Student: The target is the head-tail connector protein from Phascolarctobacterium succinatutens.

Target sequence: MDELLAEVKLYLRLDGDIEDTLLTGMIKAAKQYLISASGKTKTADGKDIIDDELAKLGIKMLVSHWYDHRGTEWLGSGKTPAEIGYSFKVILAHITSSGDYIC

Starting binder: SDRGRRARERRKDMLRIMIGQIRAGASKPVMLAFVVFLEGQVEEYAKRTGDRALARRLLSRLERVRRRVRRGDLSDETREELVRVAEDLIRAL

This is the structural model for those sequences.
Amino acid sequence: MDELLAEVKLYLRLDGDIEDTLLTGMIKAAKQYLISASGKTKTADGKDIIDDELAKLGIKMLVSHWYDHRGTEWLGSGKTPAEIGYSFKVILAHITSSGDYIC
Amino acid sequence: SDRGRRARERRKDMLRIMIGQIRAGASKPVMLAFVVFLEGQVEEYAKRTGDRALARRLLSRLERVRRRVRRGDLSDETREELVRVAEDLIRAL
């Protein structure tokens, strides 16, 4: 968690720790969303999905979107947030369909 | 401090937005993500305040909601249980 939090803060260009409680919650939520939507928890070689570079990129994209929209809407109306865009959808589809990821 | 207070108010505002989305029909993956977000906020509340009694009660309620959602129970009853946990946390913050 500490390493991924630091990566997310770098991705968002945030300094200091004032948002750490919010960001930690968003990172955990994004991981859960990715697992739930893809059906995958691990890479084929047994590594936890949150240590996978592609999955981490997806998490950073989700958290970035949620953070940017935190005053109006942060997870959308029950679907994949439409405004995250094509790149996240490609990541999710790949993780879902690829034999490199398992339940 | 003013920065700390604003950050806390922002967390409460995010919880209020989450409540609205739960009531509007959040899907199973979104409901599970909300459970996990709330767990994290309850854990941080306990760390900051020492109020382990409330935190244990809220975490227990969240685990029951998680089990219902995992089996596909997205009923209004399940949604309102999650809303009530969020509301109880807002009152404590």
């Amino acid at each position: 968690m500490d390493e991924l939090l630091a990566e997310v803060k770098l991705y968002l260009r945030l300094d200091g720790d004032i948002e750490d409680t919010l960001l930690t919650g968003m990172i955990k939520a994004a991981k859960q969303y990715l697992i739930s939507a893809s059906g995958k928890t691990k890479t084929a070689d047994g590594k936890d999905i949150i240590d996978d570079e592609l999955a981490k990129l997806g998490i950073k994209m989700l958290v970035s979107h949620w953070y940017d929209h935190r005053g109006t809407e942060w997870l959308g109306s029950g679907k994949t947030p439409a405004e995250i865009g094509y790149s996240f959808k490609v990541i999710l589809a790949h993780i879902t369909s690829s034999g490199d990821y398992i339940c | 401090s003013d920065r700390g207070r604003r950050a806390r108010e922002r967390r409460k505002d995010m919880l209020r937005i989450m409540i609205g989305q739960i009531r509007a029909g959040a899907s199973k993956p979104v409901m599970l993500a909300f459970v996990v977000f709330l767990e994290g906020q309850v854990e941080e509340y306990a760390k900051r305040t020492g109020d382990r009694a409330l935190a244990r009660r809220l975490l227990s309620r969240l685990e029951r909601v998680r089990r219902r959602v995992r089996r596909g129970d997205l009923s209004d009853e399940t949604r309102e249980e999650l809303v009530r946990v969020a509301e109880d946390l807002i009152r404590a913050l």

Tutor: All structures and binding effects here are computed predictions, which only experiments could confirm.

Student: What does the binder mutation E44Y do? E44, in helix 2, rests against the target's T21.

Tutor: It is predicted to diminish binding, so the starting design remains the current lead. No reliable bound arrangement emerges; the aromatic ring may be too bulky beside that threonine.

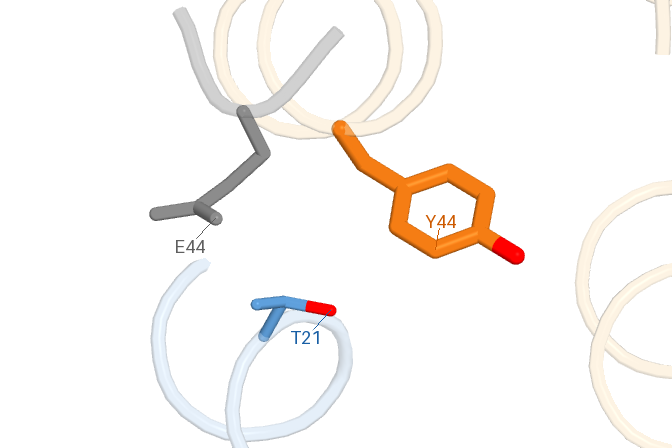
E44Y beside target T21, with the old side chain gray, the new one orange and target residues blue. In every panel, a dashed line is a polar contact in that particular model; the text counts only contacts that most of the models share.

Student: What about Q21V? The binder's Q21, in helix 1, only grazes the target's E73, W74, L75 and G76.

Tutor: Predicted binding falls sharply. Such light contacts don't explain that, though valine, branched close to the backbone, generally suits helices less well than glutamine.

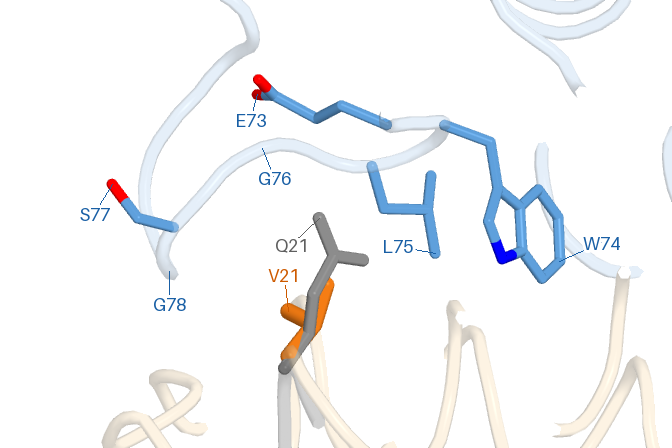
Q21V with target residues E73 through G78.

Student: In helix 2, the binder's Q41 hydrogen-bonds to the backbone of target T21. How does Q41H fare?

Tutor: It is predicted to diminish binding greatly, leaving the binder's placement uncertain. Histidine can form hydrogen bonds too, but its rigid ring probably cannot match glutamine's reach and angle.

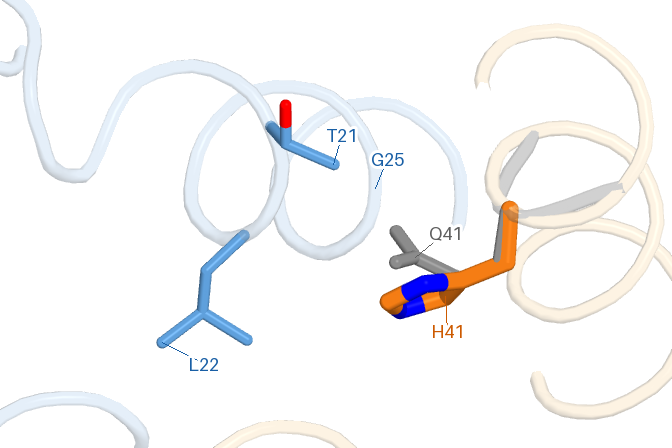
Q41H near target T21, L22 and G25.

Student: And F37M? This helix 2 phenylalanine lies against the target's L22, G25, M26 and W74.

Tutor: A large loss of binding is predicted. Glycine's lack of a side chain leaves a shallow spot on the target helix, which a flat ring likely covers better than flexible methionine.

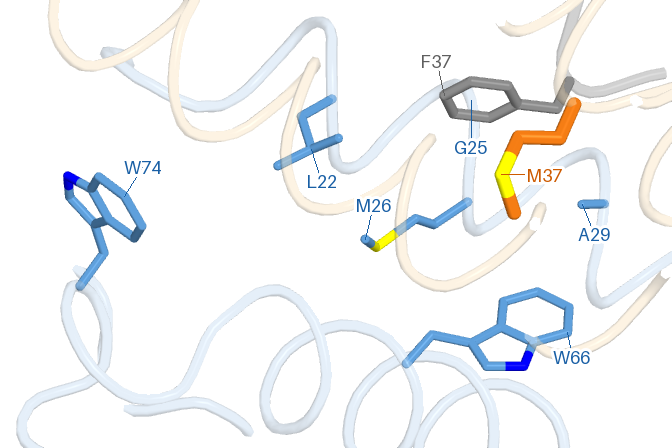
F37M among target L22, G25, M26 and W74.

Student: A33V enlarges a helix 2 residue that touches the target's A29. What follows?

Tutor: Modelled binding is greatly diminished, with no dependable fit. Two facing alanines suggest that the helices approach too closely for valine's extra methyl groups.

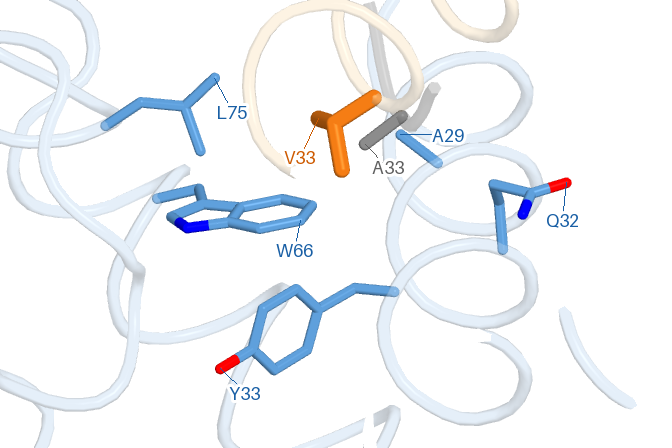
A33V facing target A29, Y33 and W66.

Student: Q21I/Q41E replaces two binder glutamines, one skimming target E73 through G76 and one bonded to the backbone of target T21. What is the result?

Tutor: The pair is predicted to diminish binding severely. Neither mutation can be blamed alone, although charged glutamate cannot donate a hydrogen bond as glutamine's amide can.

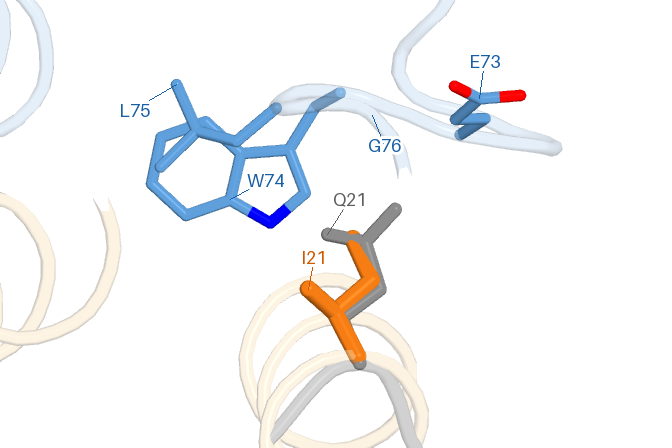
Q21I beside target E73, W74, L75 and G76.

Student: How about A7L/A33T? In helix 1, A7 touches the target's I18, while the binder's A33 meets target A29.

Tutor: Predicted binding drops steeply. Threonine is branched like valine, so crowding at position 33 is plausible, but the leucine's effect cannot be separated out.

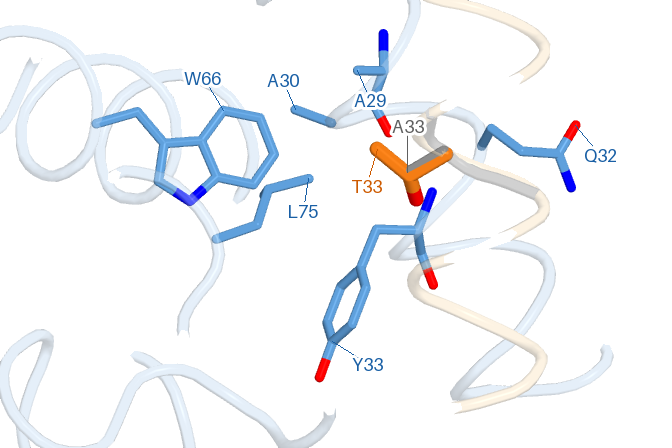
A33T near target A29, Y33 and W66.

Student: In helix 1, I17 contacts the target's loop residues G71, T72 and W74. What does I17W do?

Tutor: It is predicted to boost binding, and this design becomes the current lead. W17 lies against the target's W66, H69 and R70 and hydrogen-bonds to the H69 backbone. Its broad ring, which carries a hydrogen-bond donor, probably suits this aromatic helix end.

Other contacts shift too. The binder's M14 and M18 leave target W74, and its V30 leaves target L75, while helix 2 gains contacts with target A29, Y33 and A37.

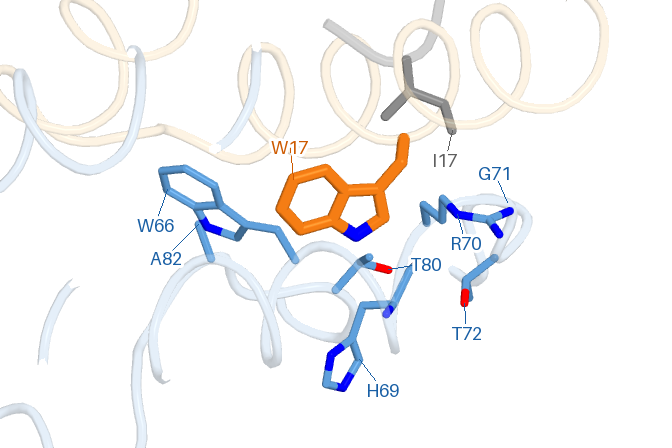
I17W with target W66, H69, R70, G71 and T72.

Student: What about P29Y? That proline sits in helix 2 against the target's Y33, S36 and A37.

Tutor: Predicted binding gets a boost, so Y29 joins W17 in the current lead. It touches the same three residues, although binder R11 loses target T21 and binder A33 loses target Y33. The larger ring may cover the patch more fully.

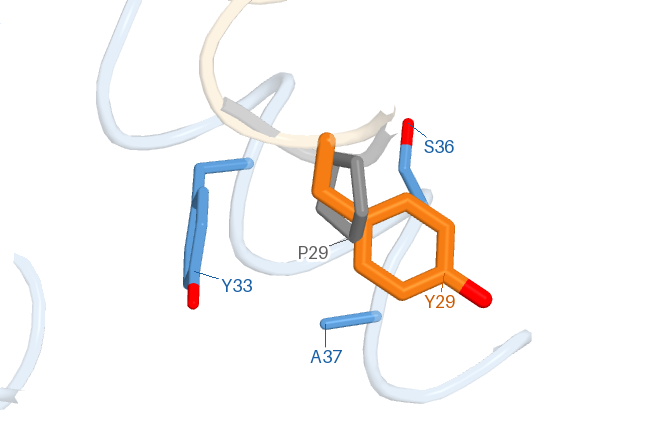
P29Y against target Y33, S36 and A37.

Student: The binder's F37 now rests on target L22, G25 and M26. What if F37Y adds a hydroxyl?

Tutor: That is predicted to diminish binding drastically, and no convincing complex results. The hydroxyl probably finds neither room nor a polar partner on this nonpolar patch.

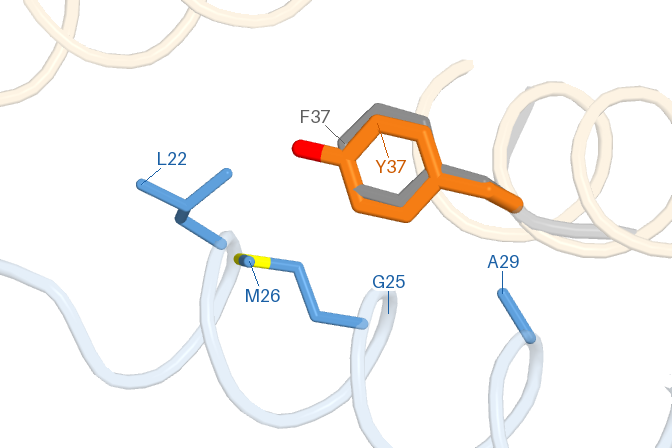
F37Y beside target L22, G25, M26 and A29.

Student: And Y29W/A33V? The binder's Y29 covers target Y33, S36 and A37, and its A33 still faces target A29.

Tutor: Binding is expected to be far weaker. A33V already had that effect alone in the starting design, so this says little about tryptophan at position 29.

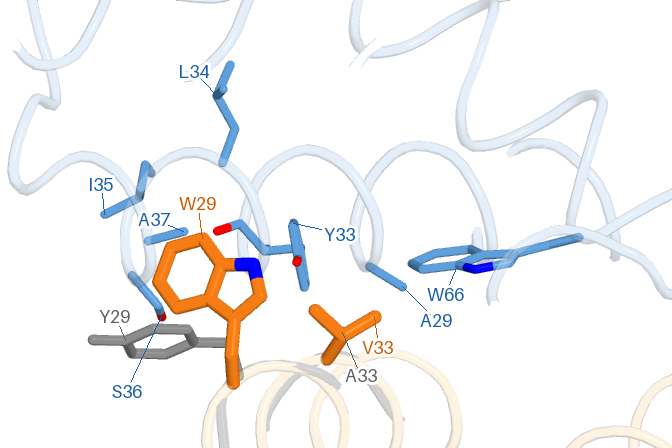
Y29W/A33V with target A29, Y33, S36 and A37.

Student: In the current lead, M14 of helix 1 touches the target's L22, M26 and W66. How does M14F do?

Tutor: It is predicted to boost binding and is carried forward. F14 keeps those partners, and binder R11 regains target T21. A rigid aromatic ring likely fills this hydrophobic site more snugly than methionine.

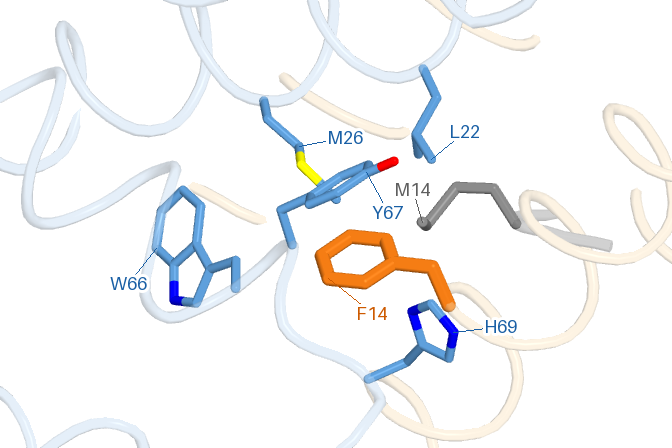
M14F among target L22, M26 and W66.

Student: A33M/Q41I changes the alanine facing target A29 and the glutamine bonded to target T21. What happens?

Tutor: Together they greatly diminish predicted binding. Methionine may crowd the helices, and isoleucine's side chain cannot hydrogen-bond; either or both could be responsible.

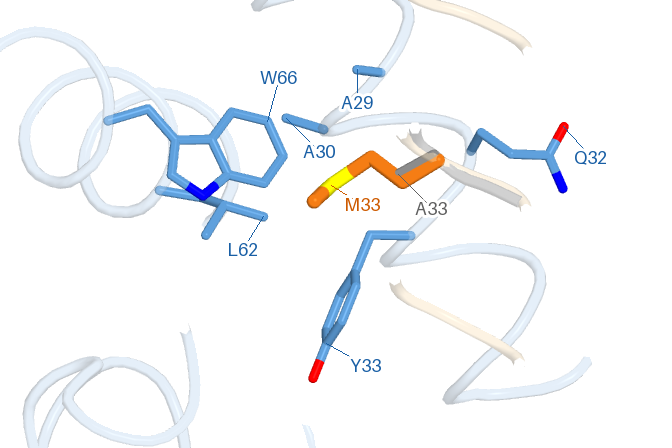
A33M near target A29, Y33, L62 and W66.

Student: What does R11I do? This helix 1 arginine lies along the target's T21 and L22.

Tutor: A boost in binding is predicted, making this the current lead. I11 keeps both contacts, and the binder's R3 gains a salt bridge to target D17. Arginine was probably supplying mainly nonpolar surface, which isoleucine offers with less flexibility and no charge.

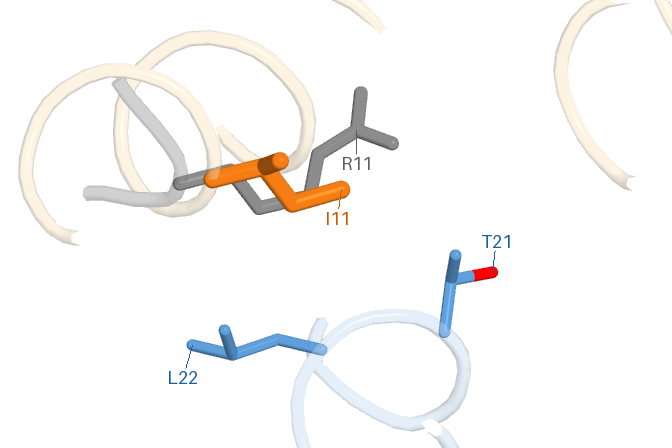
R11I against target T21 and L22.

Student: How about V30E/G40V in helix 2? V30 touches the target's Y33, while G40 has no consistent partner.

Tutor: The pair is predicted to boost binding, and both enter the current lead. E30 still touches target Y33, and V40 reaches target G25 and K28. The binder's A24 also picks up target T80 and P81, and its A33 regains target Y33. Valine may fill a gap left by glycine, but the credit cannot be divided.

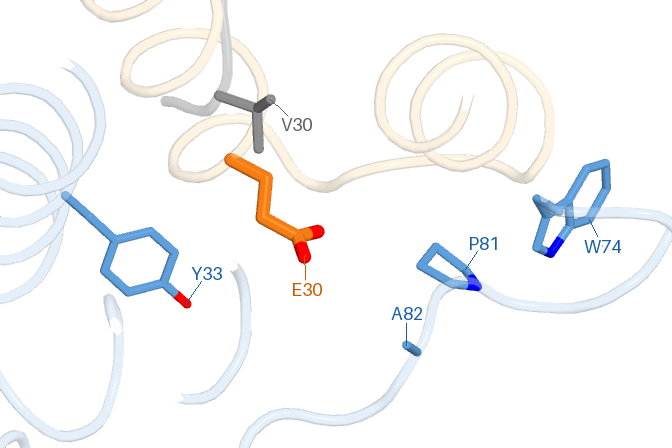
V30E with target Y33, W74, P81 and A82.

Student: Y29F removes the hydroxyl from the binder ring that meets target Y33, S36 and A37. Does it matter?

Tutor: Predicted binding is essentially unchanged, so the current lead keeps Y29. F29 has the same partners, suggesting that the ring matters more than the hydroxyl.

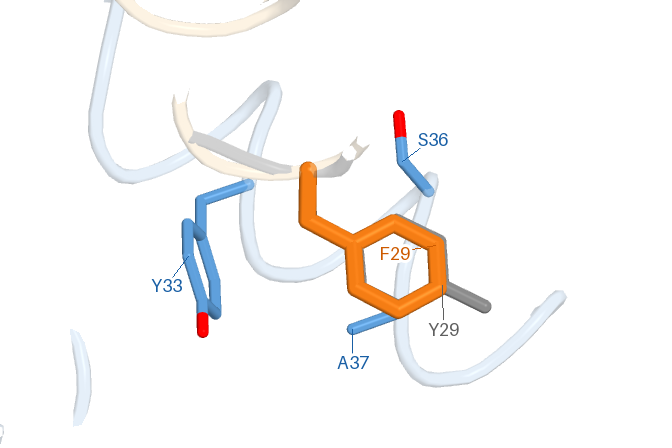
Y29F against target Y33, S36 and A37.

Student: Which design comes out best overall?

Tutor: The one carrying R11I/M14F/I17W/P29Y/V30E/G40V. It is predicted to bind far better than the start, with a confidently modelled interface.

Its sequence: SDRGRRARERIKDFLRWMIGQIRAGASKYEMLAFVVFLEVQVEEYAKRTGDRALARRLLSRLERVRRRVRRGDLSDETREELVRVAEDLIRAL

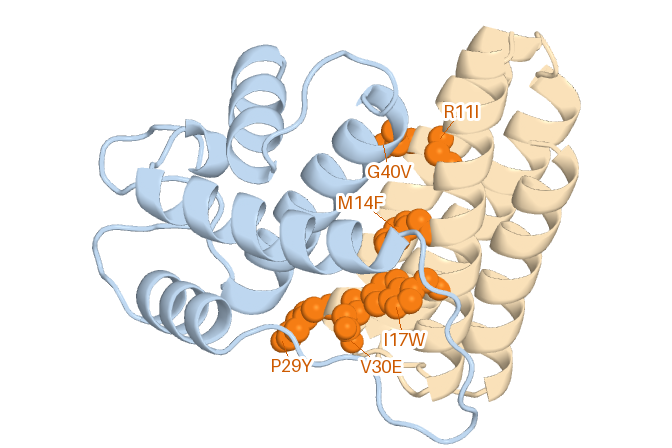
The final complex, with the target pale blue, the binder pale orange and side chains that differ from the start as orange spheres.

Student: So what does this target want from a binder?

Tutor: The predictions favor hydrophobic coverage of the target's L22, M26 and W66 by two helices. On binder helix 1, that means isoleucine at 11, phenylalanine at 14 and tryptophan at 17, with R3 and R10 forming salt bridges to target D17 and E19.

On helix 2, they favor tyrosine or phenylalanine at 29, a small alanine at 33, phenylalanine at 37 and glutamine at 41 for its bond to the target backbone. E30 and V40 are supported only as a pair. The binder's Q21 is also worth keeping, and in the final model it hydrogen-bonds to the backbone of target A82.

The predictions argue against enlarging binder position 33, replacing either of those glutamines, or putting tyrosine at 44. At position 37, even mild-looking swaps to methionine or tyrosine are expected to diminish binding greatly.